Designing a minibinder for a DUF402 domain-containing protein

The target is a DUF402 domain-containing protein from Chloroflexota.

Target sequence: MKVVTVRLLKPTKNHTVTYQAEVVQMTPDYALVRARWDRPRLDLGYVTFETGDVFFEHFYANRWYNVFELRNATGALKGWYCNVTRPAIISAEAITSEDLDLDLFVSARRDRLLRLDVEEFEERELAQREPHIYAAAHAALDELECLARAGAPPFDRT

Starting binder: VYDDYDKYFNNDEFSPEVREEFFKGLKKVKKELKKAGASEGDAKKGIEKFIHKFARWYVKAYYM

A model of the two together, with the target as the first chain:
Amino acid sequence: MKVVTVRLLKPTKNHTVTYQAEVVQMTPDYALVRARWDRPRLDLGYVTFETGDVFFEHFYANRWYNVFELRNATGALKGWYCNVTRPAIISAEAITSEDLDLDLFVSARRDRLLRLDVEEFEERELAQREPHIYAAAHAALDELECLARAGAPPFDRT
Amino acid sequence: VYDDYDKYFNNDEFSPEVREEFFKGLKKVKKELKKAGASEGDAKKGIEKFIHKFARWYVKAYYM
Repeated sequence: MKVVTVRLLKPTKNHTVTYQAEVVQMTPDYALVRARWDRPRLDLGYVTFETGDVFFEHFYANRWYNVFELRNATGALKGWYCNVTRPAIISAEAITSEDLDLDLFVSARRDRLLRLDVEEFEERELAQREPHIYAAAHAALDELECLARAGAPPFDRT
Repeated sequence: VYDDYDKYFNNDEFSPEVREEFFKGLKKVKKELKKAGASEGDAKKGIEKFIHKFARWYVKAYYM
């Protein structure tokens, strides 16, 4: 079993989330890892995390997002939690992803798409300060919604 | 309201600082609902909305 360190950088929160995940697939441009929710139940309203849930986490070195495929302990799909990020830095030892505070939840049937943290993203004033990051972040969200509605990878796994 | 807390998530995950922020926010929401004259049903909805919002913030800060 091969493991990798995942680092989720959160500059606006002065925090980095660090954990170990099992490598399912890894290339220079793409990583799929598996992590377990081993914490107590947590109800987010649009989805509930249960102890033993398994998250398949898709990281891209050339896309401005990642996609966390959420499944219960028996493999049943709960939905997809997508983070708008800078492109991941992928190596054999670590995957680093910088969060841009913009998220999308896609329901298991792909019939509800929920944009999350839009107010937090707009408070960063990226449109004026870093227009290329702002444009990339919105393009990422548009791409995610398009892929989800089409049932295209990574939203083709049921 | 604390009964609903167990319904939606277990708070033994929270650090003392996070728990303090949760209950501080909960008190604030209860005060606002009382000031607005919210019905019992509307107050339950408002508290549930806060609990979900807090959980979303928490998971994004520490796990996502």

All structures and binding effects described here are inferred by computation, not observed in experiments.

1. What does histidine in place of the binder's Arg56 do? This helix 2 arginine lies against the target's Leu44 and Tyr46, hydrogen-bonding to the Leu44 backbone. Predicted affinity is about the same, so the starting design remains the reference, the best so far. His56 hydrogen-bonds to target Tyr46 and Asp117 and meets Tyr81 and Leu116, but binder Lys7 and Tyr8 lose their backbone hydrogen bonds, perhaps cancelling any benefit.

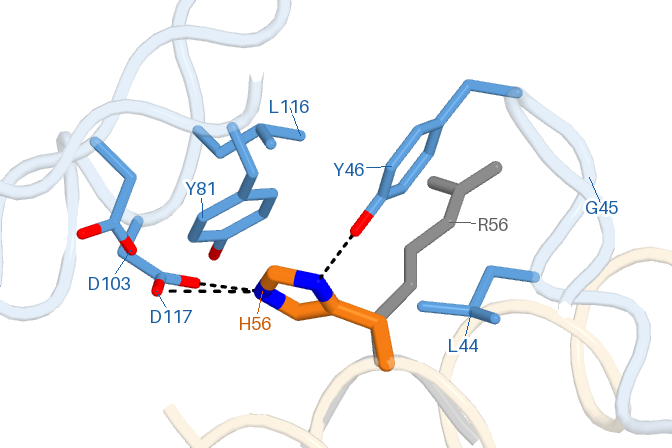
Histidine (orange) in place of Arg56 (gray), with target residues including Leu44, Tyr46 and Asp117 in blue. Here and below, any dashes link polar atoms that lie close in one sampled model; the text follows the consensus of the predictions, so the two can differ.

2. What if histidine in place of Arg56 comes with serine in place of Val1 and lysine in place of Ala61? Val1 has no steady partner, while Ala61 touches target Lys13 and bonds through its backbone to target His15. The result is a predicted gain, making this the reference. His56 repeats its contacts from step 1, Ser1 stays free, and Lys61 keeps only the backbone bond. Since His56 alone changes little, the benefit probably involves its companions.

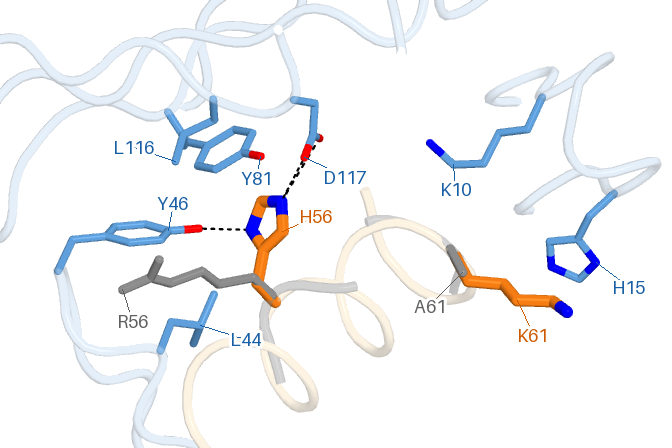
Histidine in place of Arg56 and lysine in place of Ala61, with target His15, Tyr46 and Asp117.

3. How does the binder fare with tyrosine in place of Phe14, asparagine in place of Lys60 and glutamate in place of Tyr62? Phe14 grazes target Leu42, and Tyr62 rests on target His15. Lys60, in helix 2, forms salt bridges with target Asp99 and Asp103 and a hydrogen bond with Asn83. Predicted affinity is lower. Tyr14 and Glu62 make only faint contact, and Asn60 bonds to target Tyr81 but loses both salt bridges, a likely cost.

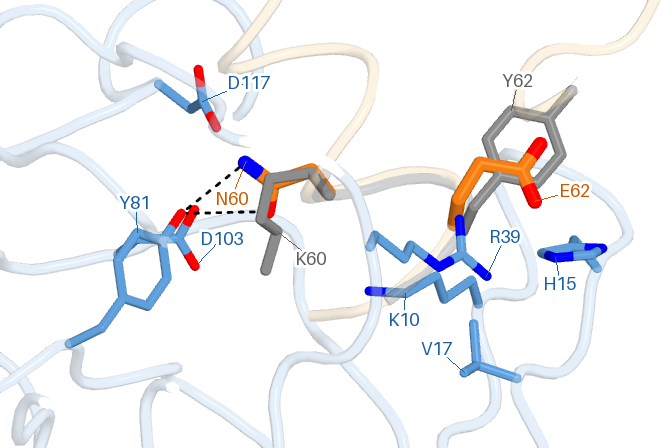
Asparagine in place of Lys60 and glutamate in place of Tyr62, with target His15, Tyr81 and Asp103.

4. What follows from serine in place of Ala55, glutamate in place of Tyr62 and asparagine in place of Met64? Ala55 touches target Leu44, Tyr62 touches target His15, and the terminal Met64 nestles among target Phe49, Phe55, Phe68 and Tyr81. The mutations are predicted to destabilize the complex. Ser55 keeps its contact, but Glu62 leaves His15 and Asn64 loses Phe49 and Phe55. A short polar amide probably suits that aromatic pocket poorly.

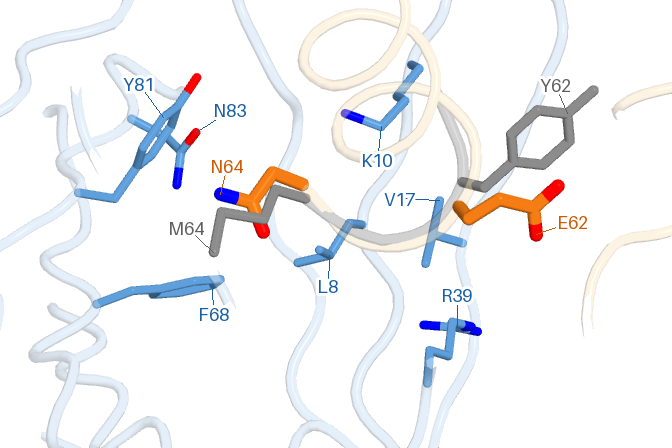
Asparagine in place of Met64 and glutamate in place of Tyr62, with target Val17, Phe68 and Tyr81.

5. What about asparagine in place of Lys61, methionine in place of Tyr62 and tryptophan in place of Tyr63, at the end of helix 2? The first two positions contact target His15; Tyr63 lies against target Trp37 and Arg39, hydrogen-bonding to the latter. This step is a predicted loss. Asn61 shifts to target Lys13, Met62 only brushes the target, and Trp63 keeps the packing without the hydrogen bond. Any of these changes could contribute.

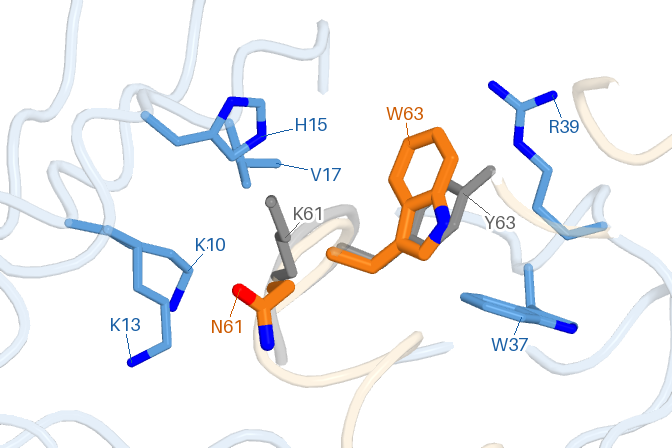
Tryptophan in place of Tyr63 and asparagine in place of Lys61, with target Lys13, Trp37 and Arg39.

6. What happens with leucine in place of Ala55, the helix 2 residue touching target Leu44? Predicted affinity is higher, and this becomes the reference. Leu55 only skims target Leu42, Asp43 and Leu44, yet binder Lys7 and Tyr8 regain backbone hydrogen bonds to target Arg41 and Asp43, respectively. Although a few other contacts lapse, the larger hydrophobic side chain may help seat the binder's loop.

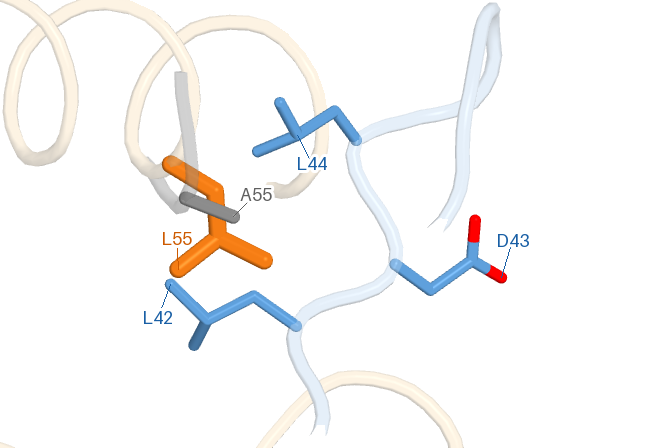
Leucine in place of Ala55, with target Leu42, Asp43 and Leu44.

7. What is the effect of tyrosine in place of Phe9, a binder loop residue that grazes target Arg41 and Leu42? It is predicted to destabilize the complex. Tyr9 touches the same pair just as lightly; elsewhere, binder Glu13 loses target Leu42 and binder His56 gains packing against target Tyr46. These contacts do not clearly explain the result.

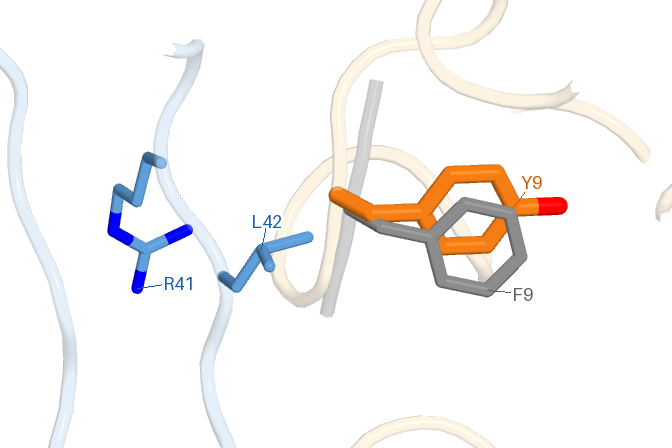
Tyrosine in place of Phe9, with target Arg41 and Leu42.

8. How do lysine in place of Tyr8, phenylalanine in place of Glu13 and arginine in place of His56 perform? Tyr8 pairs backbones with target Asp43, Glu13 forms a salt bridge with target Arg39 and touches Leu42, and His56 bonds to target Tyr46 and Asp117. Together they bring a predicted loss. Lys8 and Arg56 bond to the target backbone at Arg41 and Leu44, while Phe13 holds Arg39 only by a backbone bond. These probably fail to replace the lost polar contacts.

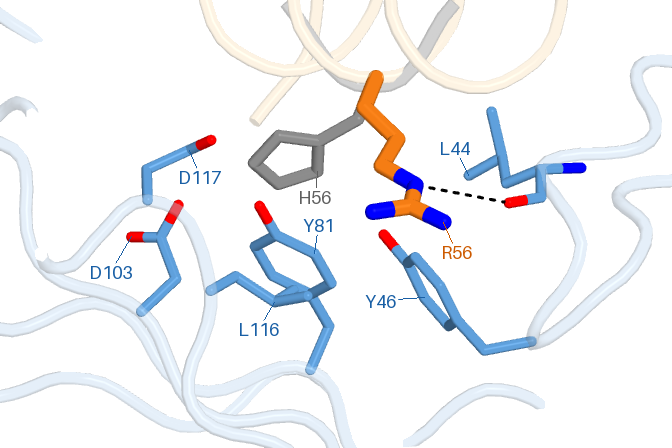
Arginine in place of His56, with target Leu44, Tyr46 and Asp117.

9. What comes of glutamate in place of Asp6, a binder loop residue with no steady target contact in the reference? Predicted affinity is lower. Glu6 also finds no partner, and neighboring Lys7 and Tyr8 lose their bonds to target Arg41 and Asp43. With charge unchanged, the longer side chain may be altering the loop's shape.

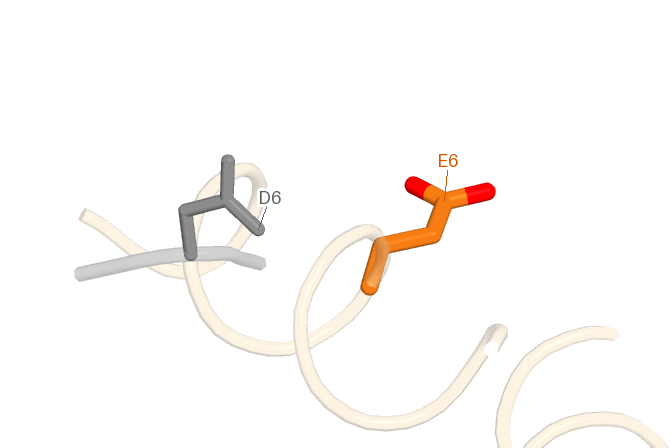
Glutamate in place of Asp6, with the old binder laid onto the new pose and no target residue near enough to draw.

10. What about leucine in place of Tyr8, glutamine in place of Glu13 and glutamine in place of Lys61? On the target, the first holds Asp43, the second Arg39, and the third now Lys13 and His15. The combination is predicted to destabilize the complex. Leu8 disengages and Gln13 trades the salt bridge for a backbone bond, while Gln61 keeps both partners. The binder's loop therefore seems the likelier cause.

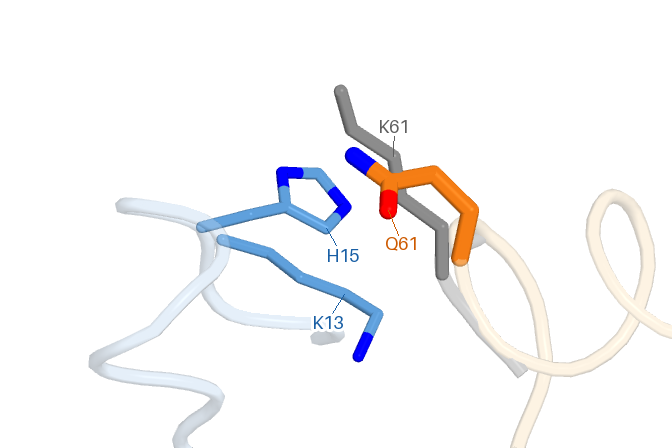
Glutamine in place of Lys61, with target Lys13 and His15.

11. How does the binder respond to glutamate in place of Lys7, leucine in place of Tyr62 and phenylalanine in place of Tyr63? Their target partners include Arg41, His15 and Arg39, respectively. The predicted loss is large. Leu62 and Phe63 preserve the packing, but Phe63 lacks the hydroxyl to bond with Arg39, and binder Glu7, Tyr8 and Asn10 lose their contacts. Loosening loop and helix together may explain the size of the effect.

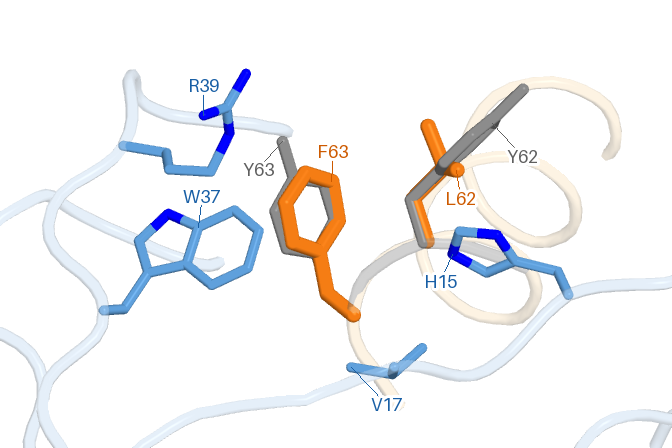
Phenylalanine in place of Tyr63 and leucine in place of Tyr62, with target His15, Trp37 and Arg39.

12. What results from lysine in place of Tyr8, methionine in place of Glu13 and tyrosine in place of Phe23? The first two positions engage target Asp43 and Arg39; Phe23, in helix 1, has no steady target contact. Predicted affinity is lower. Lys8 and Tyr23 find no partner, while Met13 lies along target Arg39, Pro40 and Leu42. That packing apparently cannot make up for the missing salt bridge and loop bonds.

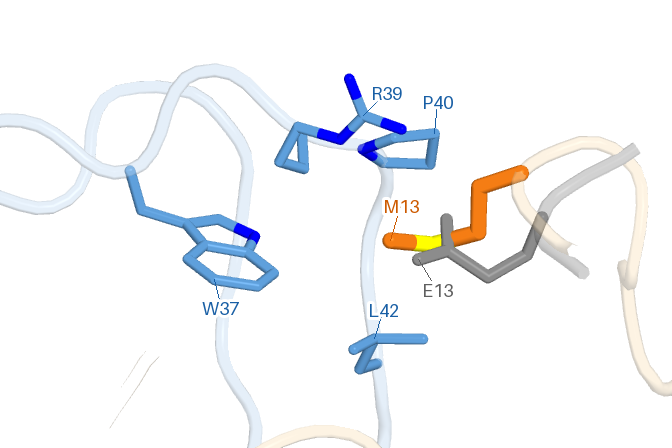
Methionine in place of Glu13, with target Arg39, Pro40 and Leu42.

13. What do tryptophan in place of Tyr8, arginine in place of Glu13 and threonine in place of Tyr63 do? Tyr8 holds target Asp43, and the other two bond to target Arg39. The step gives a predicted loss. Trp8 and Arg13 settle on target Pro40, and Thr63 keeps its packing but no hydrogen bond. Although binder Tyr58 and Tyr62 now bond to Arg39, reversing a nearby negative charge is plausibly unfavorable.

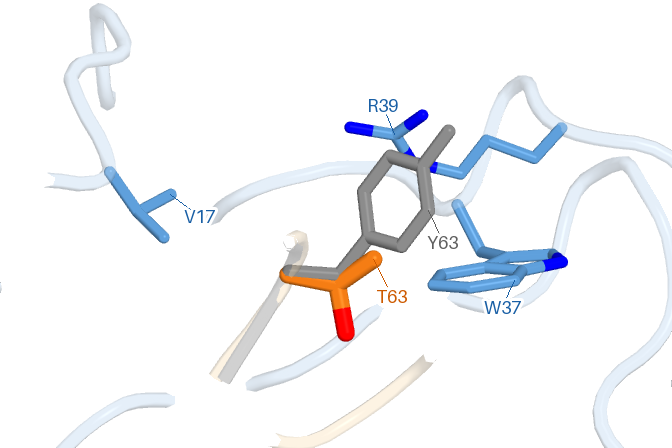
Threonine in place of Tyr63, with target Val17, Trp37 and Arg39.

14. What happens with methionine in place of Tyr8, glycine in place of Lys60 and arginine in place of Tyr62? The tyrosines contact target Asp43 and His15, and Lys60 bridges target Asp99 and Asp103. Predicted affinity is far lower. The binder cannot be placed reliably, so its new contacts are unknown. Glycine removes the charge and tends to weaken helices, and either may matter.

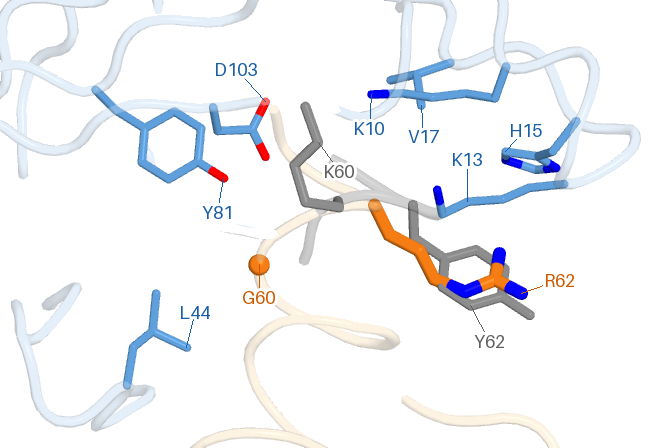
Glycine in place of Lys60 and arginine in place of Tyr62, laid onto the earlier pose beside target Lys10, His15 and Asp103.

15. How do methionine in place of Glu13, proline in place of Lys60 and tyrosine in place of Lys61 fare? Glu13 and Lys60 supply the salt bridges to the target, and Lys61 touches target Lys13 and His15. These mutations are predicted to destabilize the complex greatly. No trustworthy bound arrangement emerges. Losing the charge pairs is a likely cause, and proline may also distort helix 2.

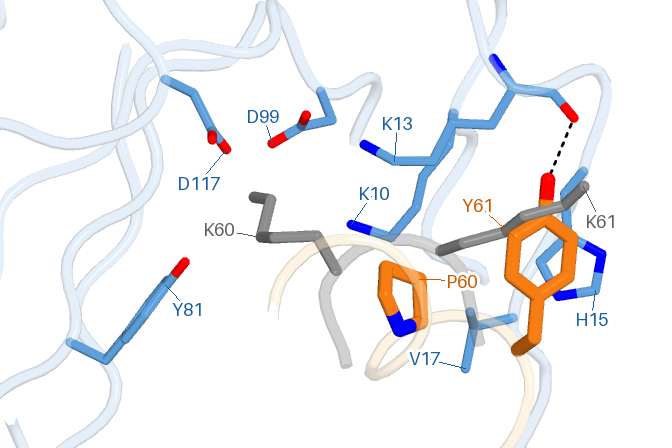
Proline in place of Lys60 and tyrosine in place of Lys61, with target Lys13, His15 and Asp99.

16. What about arginine in place of Lys7, phenylalanine in place of Tyr8 and isoleucine in place of Asn10? These loop residues meet target Arg41, Asp43 and Pro40, respectively. The outcome is a predicted loss. All three replacements keep the same interactions, so the contacts offer no explanation.

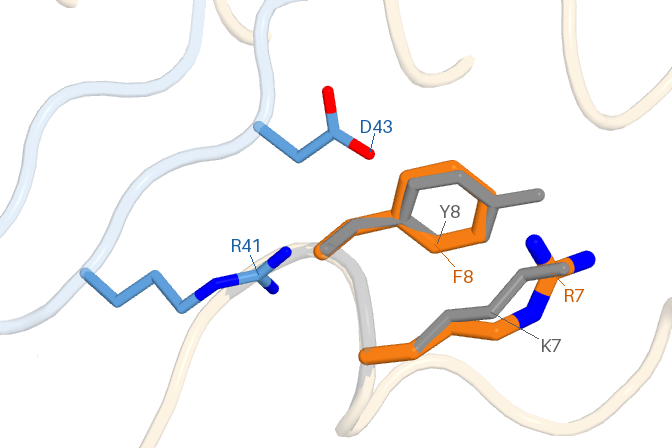
Phenylalanine in place of Tyr8 and arginine in place of Lys7, with target Arg41 and Asp43.

17. What follows from threonine in place of Glu13, valine in place of His52 and histidine in place of Leu55? Glu13 pairs with target Arg39, His52 rests on target Leu44 and Gly45, and Leu55 skims the same target loop. Predicted affinity is much lower. Val52 keeps its packing, Thr13 loses the salt bridge, and His55 bonds to the backbone of target Asp43, which binder Tyr8 releases. Histidine may be displacing the binder's loop.

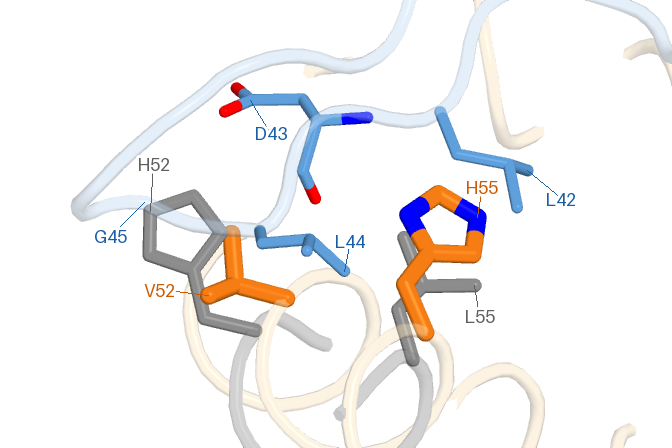
Valine in place of His52 and histidine in place of Leu55, with target Leu42 through Gly45.

18. What is the effect of alanine in place of His52, methionine in place of Leu55 and alanine in place of Lys60? The first two sit by target Leu44, and Lys60 pairs with target Asp99 and Asp103. A large predicted loss follows. The binder's position is too uncertain to assign contacts. Since alanine suits helices, the missing lysine charge is a plausible cause, though no mutation is isolated.

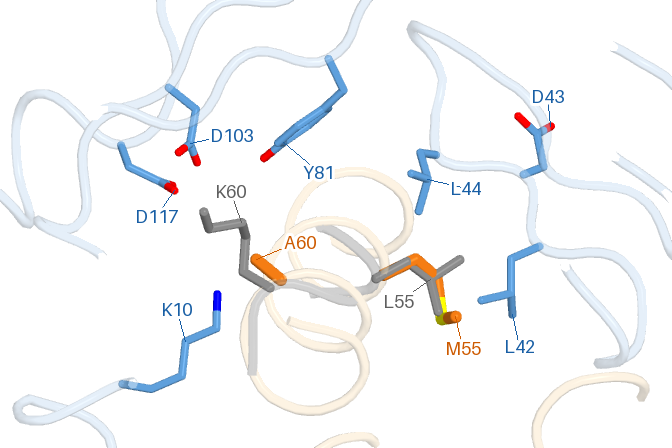
Alanine in place of Lys60 and methionine in place of Leu55, laid onto the earlier pose beside target Leu44 and Asp103.

19. What comes of isoleucine in place of Asn11, arginine in place of Lys45 and phenylalanine in place of Tyr58? Of these binder residues, only Tyr58 in helix 2 steadily touches the target, at Leu42. The mutations are predicted to stabilize the complex and join the reference. None of the new residues makes steady contact, but binder Leu55 and Val59 now press against target Leu42, and binder Glu13 shifts its packing to target Pro40. The benefit may be indirect, through a closer fit of the helix.

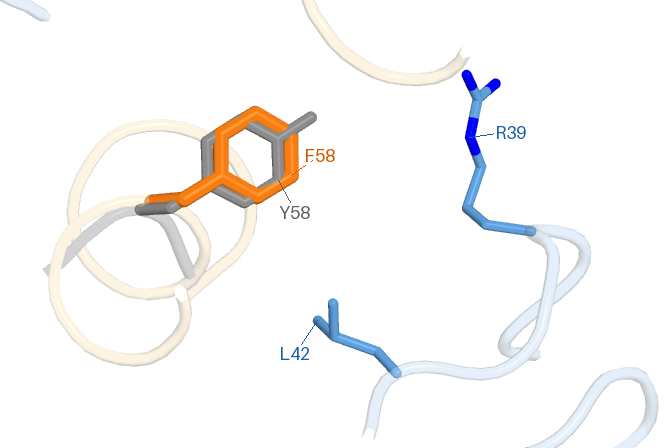
Phenylalanine in place of Tyr58, with target Arg39 and Leu42.

The best design is that of step 19, with far higher predicted affinity than the start. It carries Ser1, Ile11, Arg45, Leu55, His56, Phe58 and Lys61.

Final binder: SYDDYDKYFNIDEFSPEVREEFFKGLKKVKKELKKAGASEGDAKRGIEKFIHKFLHWFVKKYYM

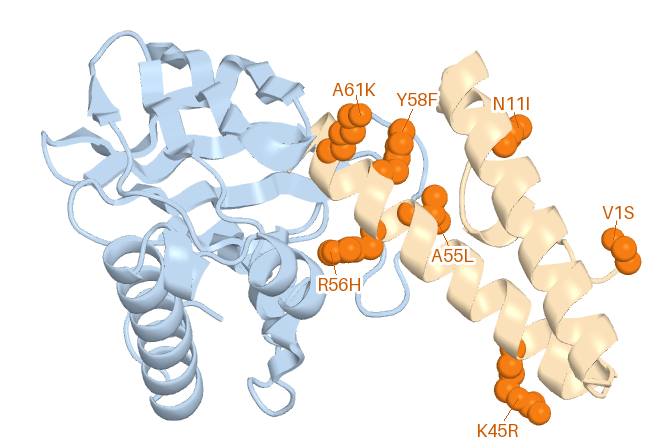
The final complex, with the target pale blue, the binder pale orange and side chains that differ from the start as orange spheres.

The predictions favor a binder whose helix 2 combines charge pairing with hydrophobic packing. Lysine at 60 reaches target Asp99 and Asp103, leucine at 55 and valine at 59 cover the patch around target Leu42, and histidine at 52 rests on target Leu44 and Gly45. Tyrosine at 62 meets target His15, tyrosine at 63 offers a ring to target Trp37 and a hydroxyl to target Arg39, and methionine at 64 fills the aromatic pocket. Histidine at 56 bonds to target Tyr46 and Asp117, though alone it does about as well as arginine.

In the binder's loop, the predictions favor glutamate at 13 for target Arg39, aspartate at 6, phenylalanine at 9, and a backbone at 7 and 8 that bonds to target Arg41 and Asp43. They argue against removing the charges at binder positions 13 and 60, replacing Tyr63 or making position 64 polar, although those mutations always come with others. Even conservative changes in the loop deserve caution, since they can lower predicted affinity at positions that hardly meet the target.